# Tuning a minibinder against an SdrD B-like domain-containing protein

The target is an SdrD B-like domain-containing protein from Methanothrix sp., and its sequence here may cover just one domain: ALNETVALNETAAEAEQGYTIEGVVFEDLDGNGVMNVNESGLANWTVNLEQSEGVVITSVNTAADGKFVFLNQLPGVYTIKEVLQAGWTLISPVDGKFTVEVINESVTHLEFANNQS

The starting design is an 87-residue helical minibinder: NEMSEEEREEKEEKMKLFLQLFGRDATMLARKGITDPEVIEGLIEYFVEILRALGIPEEMIEKFREAARSAAEEIAKVVAERERRRQ

Folding the sequences together gives this model.
């Protein structure tokens, strides 16, 4: 019975509609918190998907253009948190994280602004 | 109890899957107005029993409980804030 419950939960998770959580990590040269055409994405930055503080469900590294994507995520409440690299300062969001609710559509445009100093 | 590092990693990944499933269920309940602590604790213990059946160590199970309680509190706040905006 319990083994059947485990199997059903895992199968249901695989069959349920998955959504994308995506955004960008970038260098904010003018400090305005918005990625301008002359501002570059930051490659190879770690971004964590967390269920609660300190519990990382999965991690990704940003692509060459600074983009990150978490594919096939179940509906729910998540925290997305950048891992600040040494020598960098957070610009926005102030605490380096977004808390989002995935309902029935993907979450896009999560922007992490950073400056070297 | 001397699990290999690979075995420990596999059990951690399983725990994380069930934490995500807990979060989905707790969010669905919160959206229906059900955030009663007794209901949430019952859901946590439901998943704890599954984790025990999978051989998850008690230290990881306690980590799961702590994370699930924290997540449920955050879920309730986020969902309540959304409901307030819709009014």
């Amino acid at each position: 019975a319990l083994n059947e419950t485990v199997a059903l939960n895992e199968t249901a998770a695989e069959a349920e509609q998955g959504y994308t959580i995506e955004g960008v990590v970038f260098e904010d040269l003018d400090g305005n918190g918005v990625m301008n055409v002359n501002e570059s994405g930051l490659a190879n930055w770690t971004v964590n998907l967390e269920q609660s503080e300190g519990v990382v469900i999965t991690s990704v590294n940003t692509a060459a253009d600074g983009k990150f994507v978490f594919l096939n995520q179940l509906p729910g409440v998540y925290t997305i948190k950048e891992v600040l690299q040494a020598g960098w300062t957070l610009i926005s969001p102030v605490d380096g994280k977004f808390t989002v609710e995935v309902i029935n559509e993907s979450v896009t445009h999560l922007e992490f602004a950073n400056n070297q100093s | 109890n001397e699990m290999s590092e690979e075995e420990r990693e596999e059990k951690e990944e399983k725990m994380k899957l069930f934490l995500q499933l807990f979060g989905r269920d707790a969010t669905m309940l919160a959206r229906k107005g059900i955030t009663d602590p007794e209901v949430i604790e019952g859901l946590i213990e439901y998943f704890v029993e599954i984790l025990r059946a999978l051989g998850i160590p008690e230290e990881m199970i306690e980590k799961f409980r702590e994370a699930a309680r924290s997540a449920a509190e955050e879920i309730a706040k986020v969902v309540a804030e959304r409901e307030r905006r819709r009014q």

The site combines a helical stretch of the target, from Leu2 to Ala13, with strands bearing Gln51, Ser52, Ile57, Val77, Tyr78 and Glu101. Loops contribute Glu16, Gln73, Leu74, Pro75 and Ile103. The binder's first helix spans both regions, its second lies against the target's helix, and its third meets the strands.

All structures and binding effects described here come from computation, and none are laboratory measurements. Each variant is made from the best design so far and compared with it. Mutations always refer to the binder.

## 1. Leu17Met

Leu17Met is expected to enhance affinity. In the binder's first helix, leucine only grazes the target's Glu10, whereas methionine rests against it. The longer, unbranched side chain probably reaches the glutamate's nonpolar stem more easily. The mutation is carried forward.

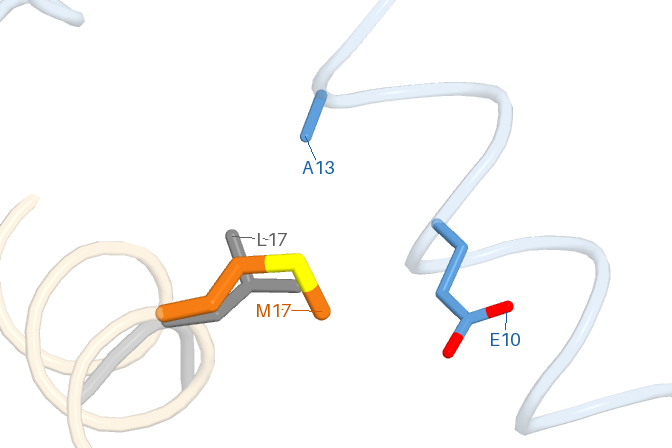
Leu17Met beside the target's Glu10 and Ala13, with the old side chain in gray, the new one in orange and target residues in blue. Here and below, any dashes link polar atoms that lie close in one sampled model; the text follows the consensus of the predictions, so the two can differ.

## 2. Ile75Met

Ile75Met is predicted to be deleterious. Both side chains, on the third helix, contact the target's Val77, and the variant even gains contacts elsewhere, with the target's Thr99 and Glu101. The contacts therefore do not explain the result, although flexible methionine may pay a higher price for being held still. Ile75 stays.

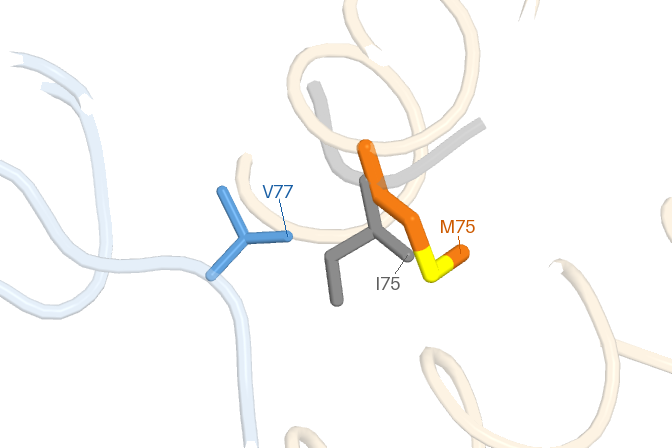
Ile75Met with the target's Val77.

## 3. Leu21His

Leu21His is predicted to be neutral. Leucine, in the first helix, touches the target's Asn9, Ala13 and Leu74, and histidine retains only Leu74. The binder's Arg24 gains contact with Leu74, but its Lys14 loses a salt bridge to the target's Glu10, and its Phe18 and Tyr46 lose some contact with the target's helix. These losses carry no evident cost, but without a gain the design keeps leucine.

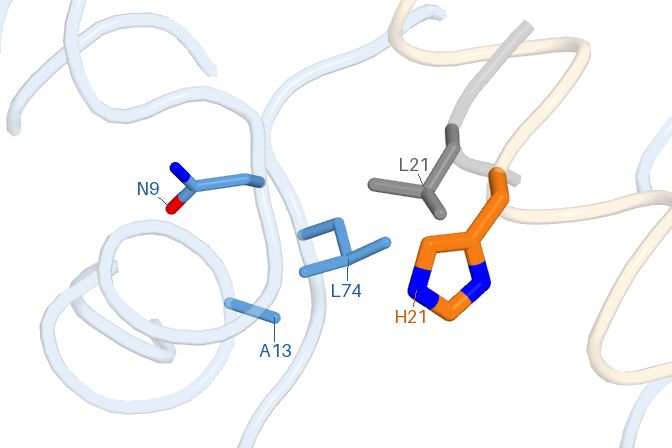
Leu21His among the target's Asn9, Ala13 and Leu74.

## 4. Gly23Leu

Gly23Leu is expected to reduce affinity sharply. This first-helix glycine lies just within reach of the target's Gln51, and with leucine in its place the complex can no longer be modelled reliably. Glycine has no side chain, so a plausible inference is that the helix approaches too closely here to accommodate a bulky one. Gly23 is retained.

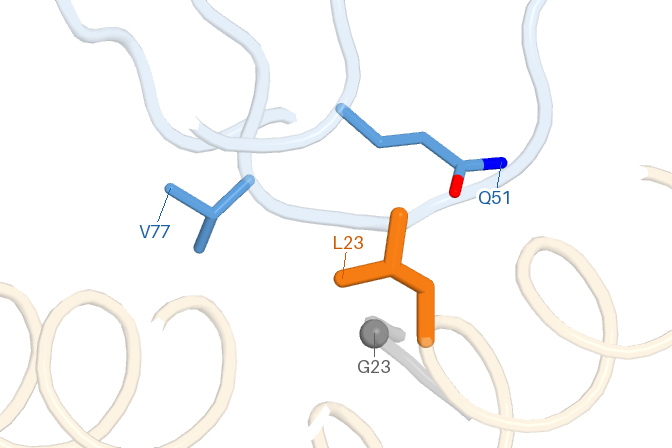
Gly23Leu near the target's Gln51 and Val77.

## 5. Arg24Leu

Arg24Leu is predicted to be strongly deleterious. Arginine extends from the first helix to form a salt bridge with the target's Glu16, while also lying against Pro75. The leucine variant has no dependable binding arrangement. Leucine lacks both the reach and the positive charge needed to pair with the glutamate, which may account for the loss. Arginine remains.

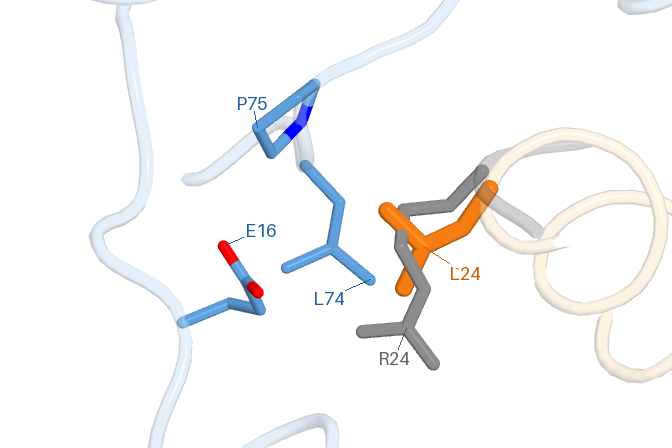
Arg24Leu with the target's Glu16, Leu74 and Pro75.

## 6. Ile50Lys

Ile50Lys is expected to reduce affinity. Isoleucine, on the second helix, nestles against the target's Thr5 and Val6, while lysine finds no lasting partner. The binder shifts, and although its Arg24 picks up the target's Leu74, the links from its Lys14, Lys16 and Phe18 to the target's Glu10, Val56 backbone and Asn9, respectively, are lost. A charged group seems poorly suited to this largely nonpolar patch, and Ile50 stays.

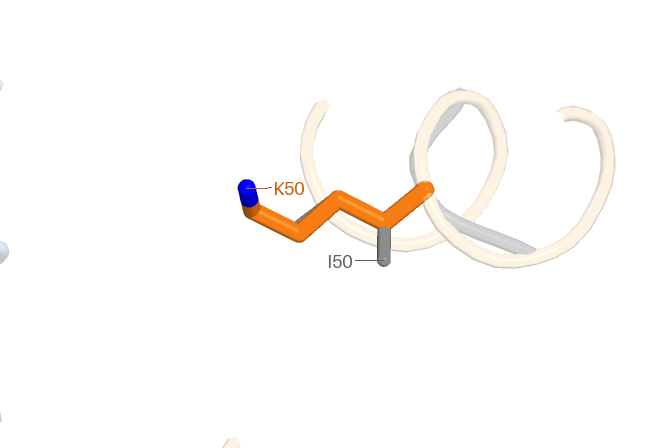
Ile50Lys, with the old binder laid onto the new pose and no target residue near enough to be drawn.

## 7. Ala71Asn

Ala71Asn is predicted to be beneficial. Alanine, on the third helix, only brushes the target's Gln51 and Ser52. Asparagine settles against Gln51 and hydrogen-bonds to its side chain, as well as to the backbones of Gln51 and Val77. An amide can both donate and accept hydrogen bonds, which probably lets it tie these target strands to the binder.

Nearby, the backbone of the binder's Leu19 gains a hydrogen bond to Gln51, and its Val78 meets the target's Glu101. Its Glu74 trades a hydrogen bond to the target's Thr79 for contact with Thr99. Asn71 joins Met17 in the best design so far.

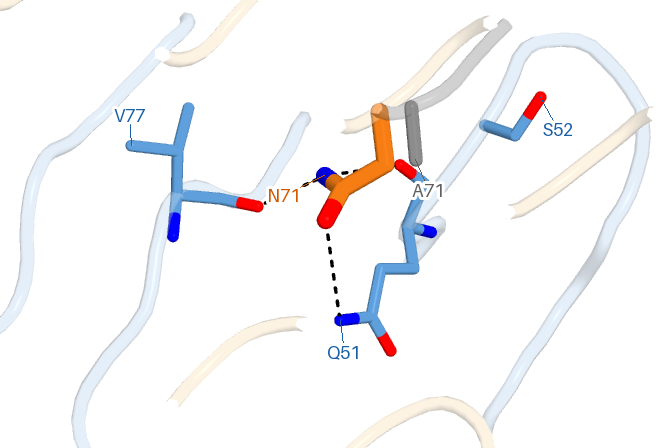
Ala71Asn with the target's Gln51, Ser52 and Val77.

## 8. Gln20Arg

Gln20Arg is expected to reduce affinity. This first-helix glutamine lies against the target's Ile57 and Tyr78, hydrogen-bonds to Gln73 and Tyr78, and bonds to Gln51 through its own backbone. Arginine preserves only the Ile57 contact, and the binder's Ser70 also loses a hydrogen bond to the target's Ser52. Longer and unable to accept hydrogen bonds with its side chain, arginine appears to be a poor match for this network. Gln20 is kept.

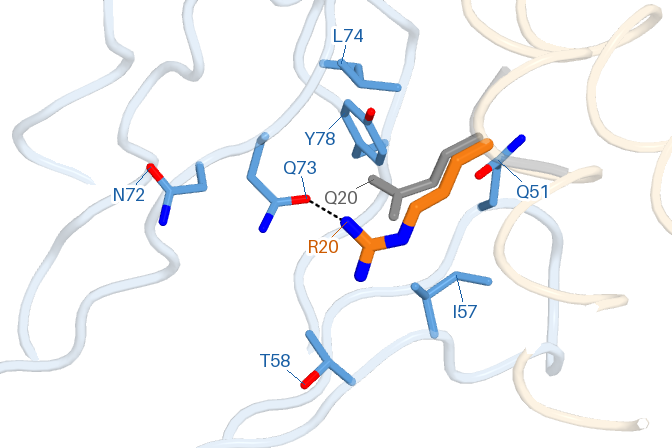
Gln20Arg amid target residues including Gln51, Ile57, Gln73 and Tyr78.

## 9. Ser70Pro

Ser70Pro is predicted to be deleterious. Serine, on the third helix, hydrogen-bonds to the target's Ser52, which proline merely skims. Proline has neither a hydroxyl nor a backbone NH, so it may both remove an interface bond and strain the helix right beside the binder's Asn71. Serine stays.

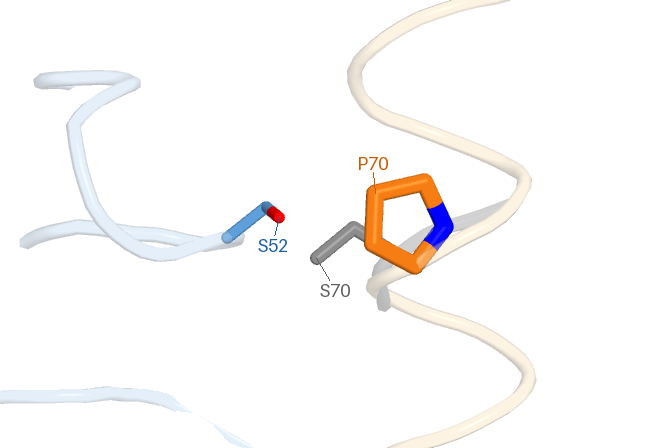
Ser70Pro next to the target's Ser52.

## 10. Arg24Ile

Arg24Ile is expected to reduce affinity greatly. As with leucine, no trustworthy model of the complex emerges once arginine's salt bridge to the target's Glu16 and contact with Pro75 are taken away. The similar result for two differently branched side chains suggests that their shared shortness and lack of charge are the problem. Arg24 is retained.

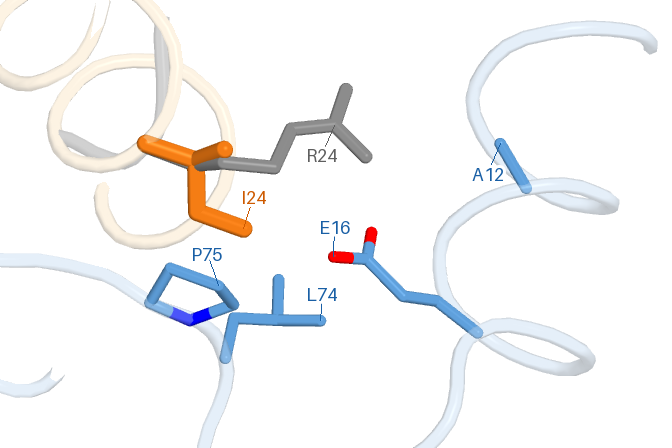
Arg24Ile, laid onto the earlier design's pose, with the target's Ala12, Glu16, Leu74 and Pro75.

## 11. Gln20Thr

Gln20Thr is predicted to be deleterious. Threonine keeps the backbone hydrogen bond to the target's Gln51, adds a side-chain bond to it and touches Leu74. However, it gives up the target's Ile57, Gln73 and Tyr78. Both threonine and arginine lose the bonds to Gln73 and Tyr78, suggesting that glutamine's particular length and amide matter more than polarity alone. Glutamine remains.

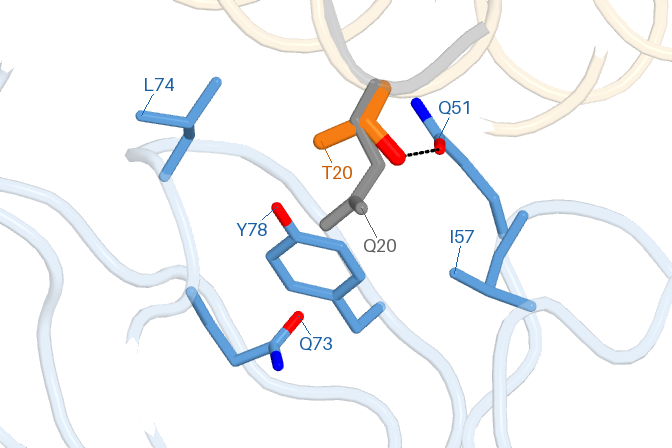
Gln20Thr with the target's Gln51, Ile57, Gln73, Leu74 and Tyr78.

## 12. Leu21Val

For Leu21Val, the predicted effect is neutral. The shorter valine makes only glancing contact with the target's Asn9, Ala13 and Leu74, and the binder's Ile50 loses touch with the target's Thr5. Since histidine is also tolerated, a close fit at position 21 seems to contribute little. Leucine is left in place.

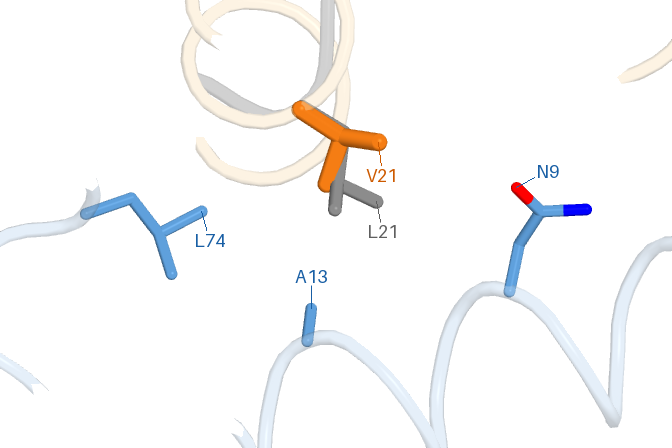
Leu21Val facing the target's Asn9, Ala13 and Leu74.

## 13. Arg24His

Arg24His is expected to reduce affinity. Histidine lies against the target's Leu74 and Pro75 but forms no salt bridge with Glu16. The binder's Lys14 and Met17 also lose the target's Glu10, and its Phe18 loses Asn9. The predicted penalty is milder than for leucine or isoleucine, perhaps because the ring preserves some loop contact. None of these replacements supplies a long, reliably positive side chain, and Arg24 stays.

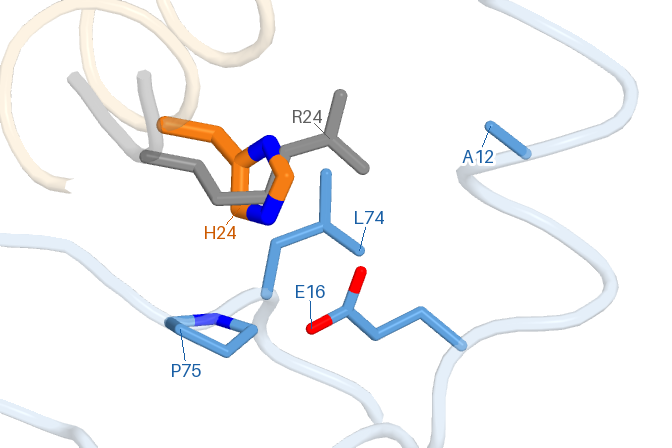
Arg24His with the target's Ala12, Glu16, Leu74 and Pro75.

## 14. Asn71Ser

Asn71Ser is predicted to be deleterious. Serine still hydrogen-bonds to the target's Gln51 side chain but misses the backbones of Gln51 and Val77. The backbone of the binder's Ala67 takes over from Ser70 in bonding to the target's Ser52, and the binder's Val78 loses the target's Glu101. Like alanine, serine is probably too short to bridge the strands, so Asn71 is kept.

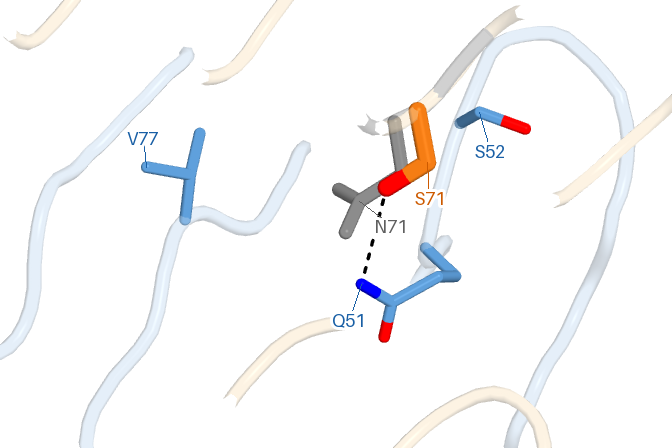
Asn71Ser near the target's Gln51, Ser52 and Val77.

## 15. Thr27Leu

Thr27Leu is expected to enhance affinity. Threonine, in the first helix, rests against the target's Gly76. Leucine maintains that contact and extends to Glu101. A larger nonpolar side chain likely covers more of the open surface beside the glycine, and leucine also favors helices more than threonine does. Leu27 is carried forward with Met17 and Asn71.

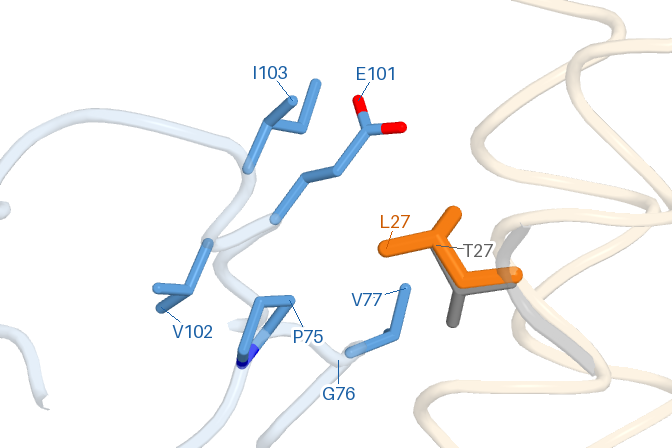
Thr27Leu with target residues including Gly76, Val77, Glu101 and Ile103.

## 16. Glu66Asp

Glu66Asp is predicted to be neutral. Glutamate, on the third helix, has only marginal contact with the target's Ser52, and the shorter aspartate has no persistent partner. With the charge preserved and so little contact at stake, the change probably has little to disturb. Glu66 stays.

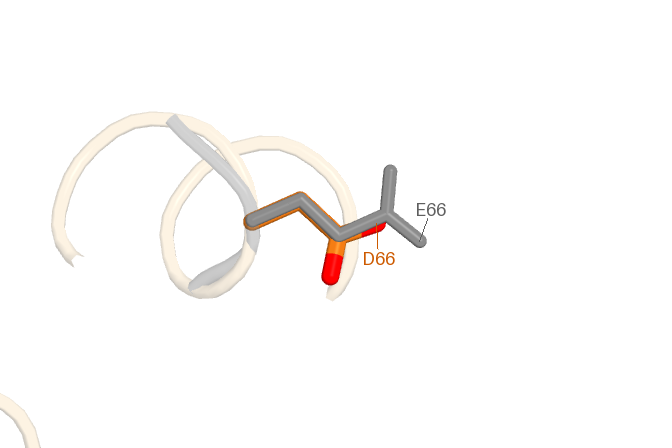
Glu66Asp, with no target residue close enough to be drawn.

## 17. Lys77Glu

Lys77Glu is expected to leave affinity essentially unchanged. Neither side chain at this third-helix position consistently engages the target, which may explain why reversing the charge is tolerated. The binder's Glu74 gains contact with the target's Val77, without a predicted benefit. Lysine is retained.

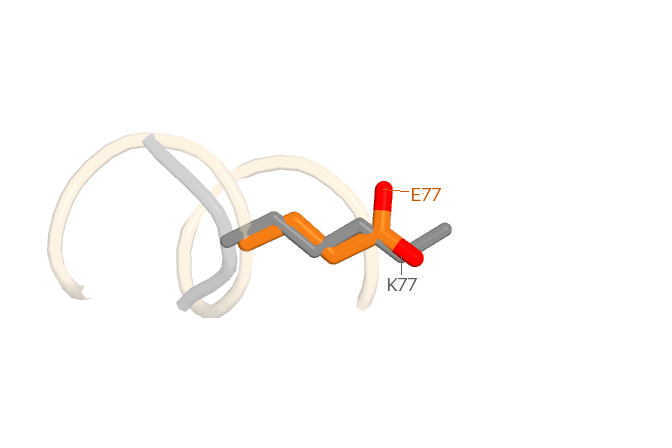
Lys77Glu, with no target residue lying within drawing range.

## 18. Gln20Arg

Gln20Arg, now made in the design carrying Leu27, is again predicted to be deleterious. Arginine keeps contact with the target's Ile57 but loses glutamine's interactions with Gln51, Gln73 and Tyr78. The recurrence supports the inference that this network depends on glutamine, which stays.

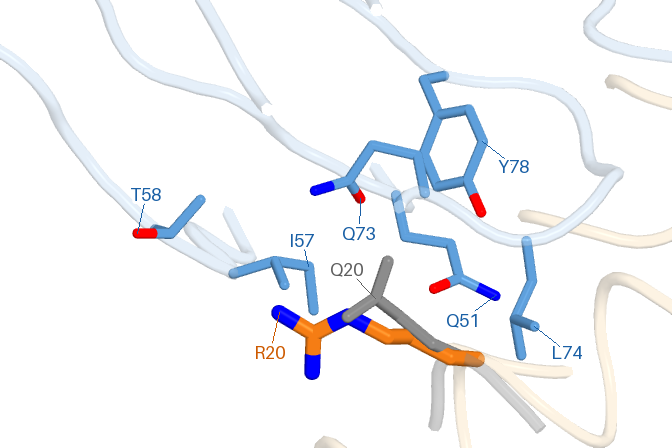
Gln20Arg with target residues including Gln51, Ile57, Gln73 and Tyr78.

## The final design

The best design overall carries Leu17Met/Thr27Leu/Ala71Asn. It is expected to enhance affinity greatly relative to the start, and its interface is modelled with confidence.

Its sequence is: NEMSEEEREEKEEKMKMFLQLFGRDALMLARKGITDPEVIEGLIEYFVEILRALGIPEEMIEKFREAARSNAEEIAKVVAERERRRQ

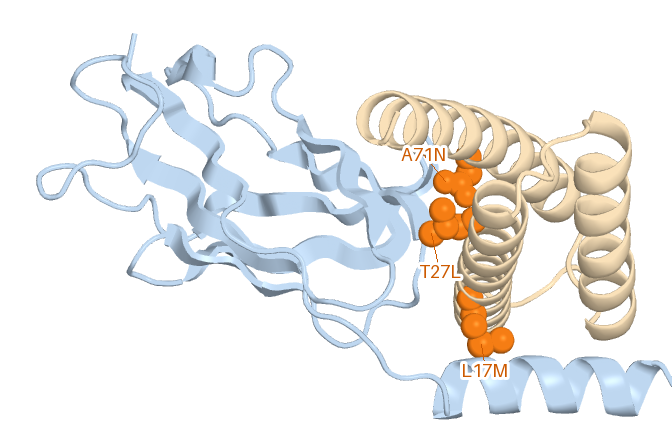
The final complex, with the target in pale blue, the binder in pale orange and side chains that differ from the start as orange spheres.

## What this target wants from a binder

The predictions favor precisely placed polar groups. The binder's Arg24 offers a long, positive side chain to the target's Glu16. Its Gln20 supplies an amide for the target's Gln73 and Tyr78, and its Asn71 supplies another for the target's Gln51 and the Val77 backbone. Beside it, the binder's Ser70 bonds to the target's Ser52.

Around these anchors, the predictions favor fitted nonpolar side chains: the binder's Met17 against the target's Glu10, Leu27 over Gly76 and Glu101, Ile50 against Thr5 and Val6, and Ile75 against Val77. Binder positions 21, 66 and 77 tolerate the changes tried, without gaining from them.

The changes to avoid, according to the predictions, are above all bulk at the binder's Gly23 and short nonpolar replacements for Arg24. Also disfavored are histidine at 24, arginine or threonine at 20, lysine at 50, proline at 70, serine at 71 and methionine at 75.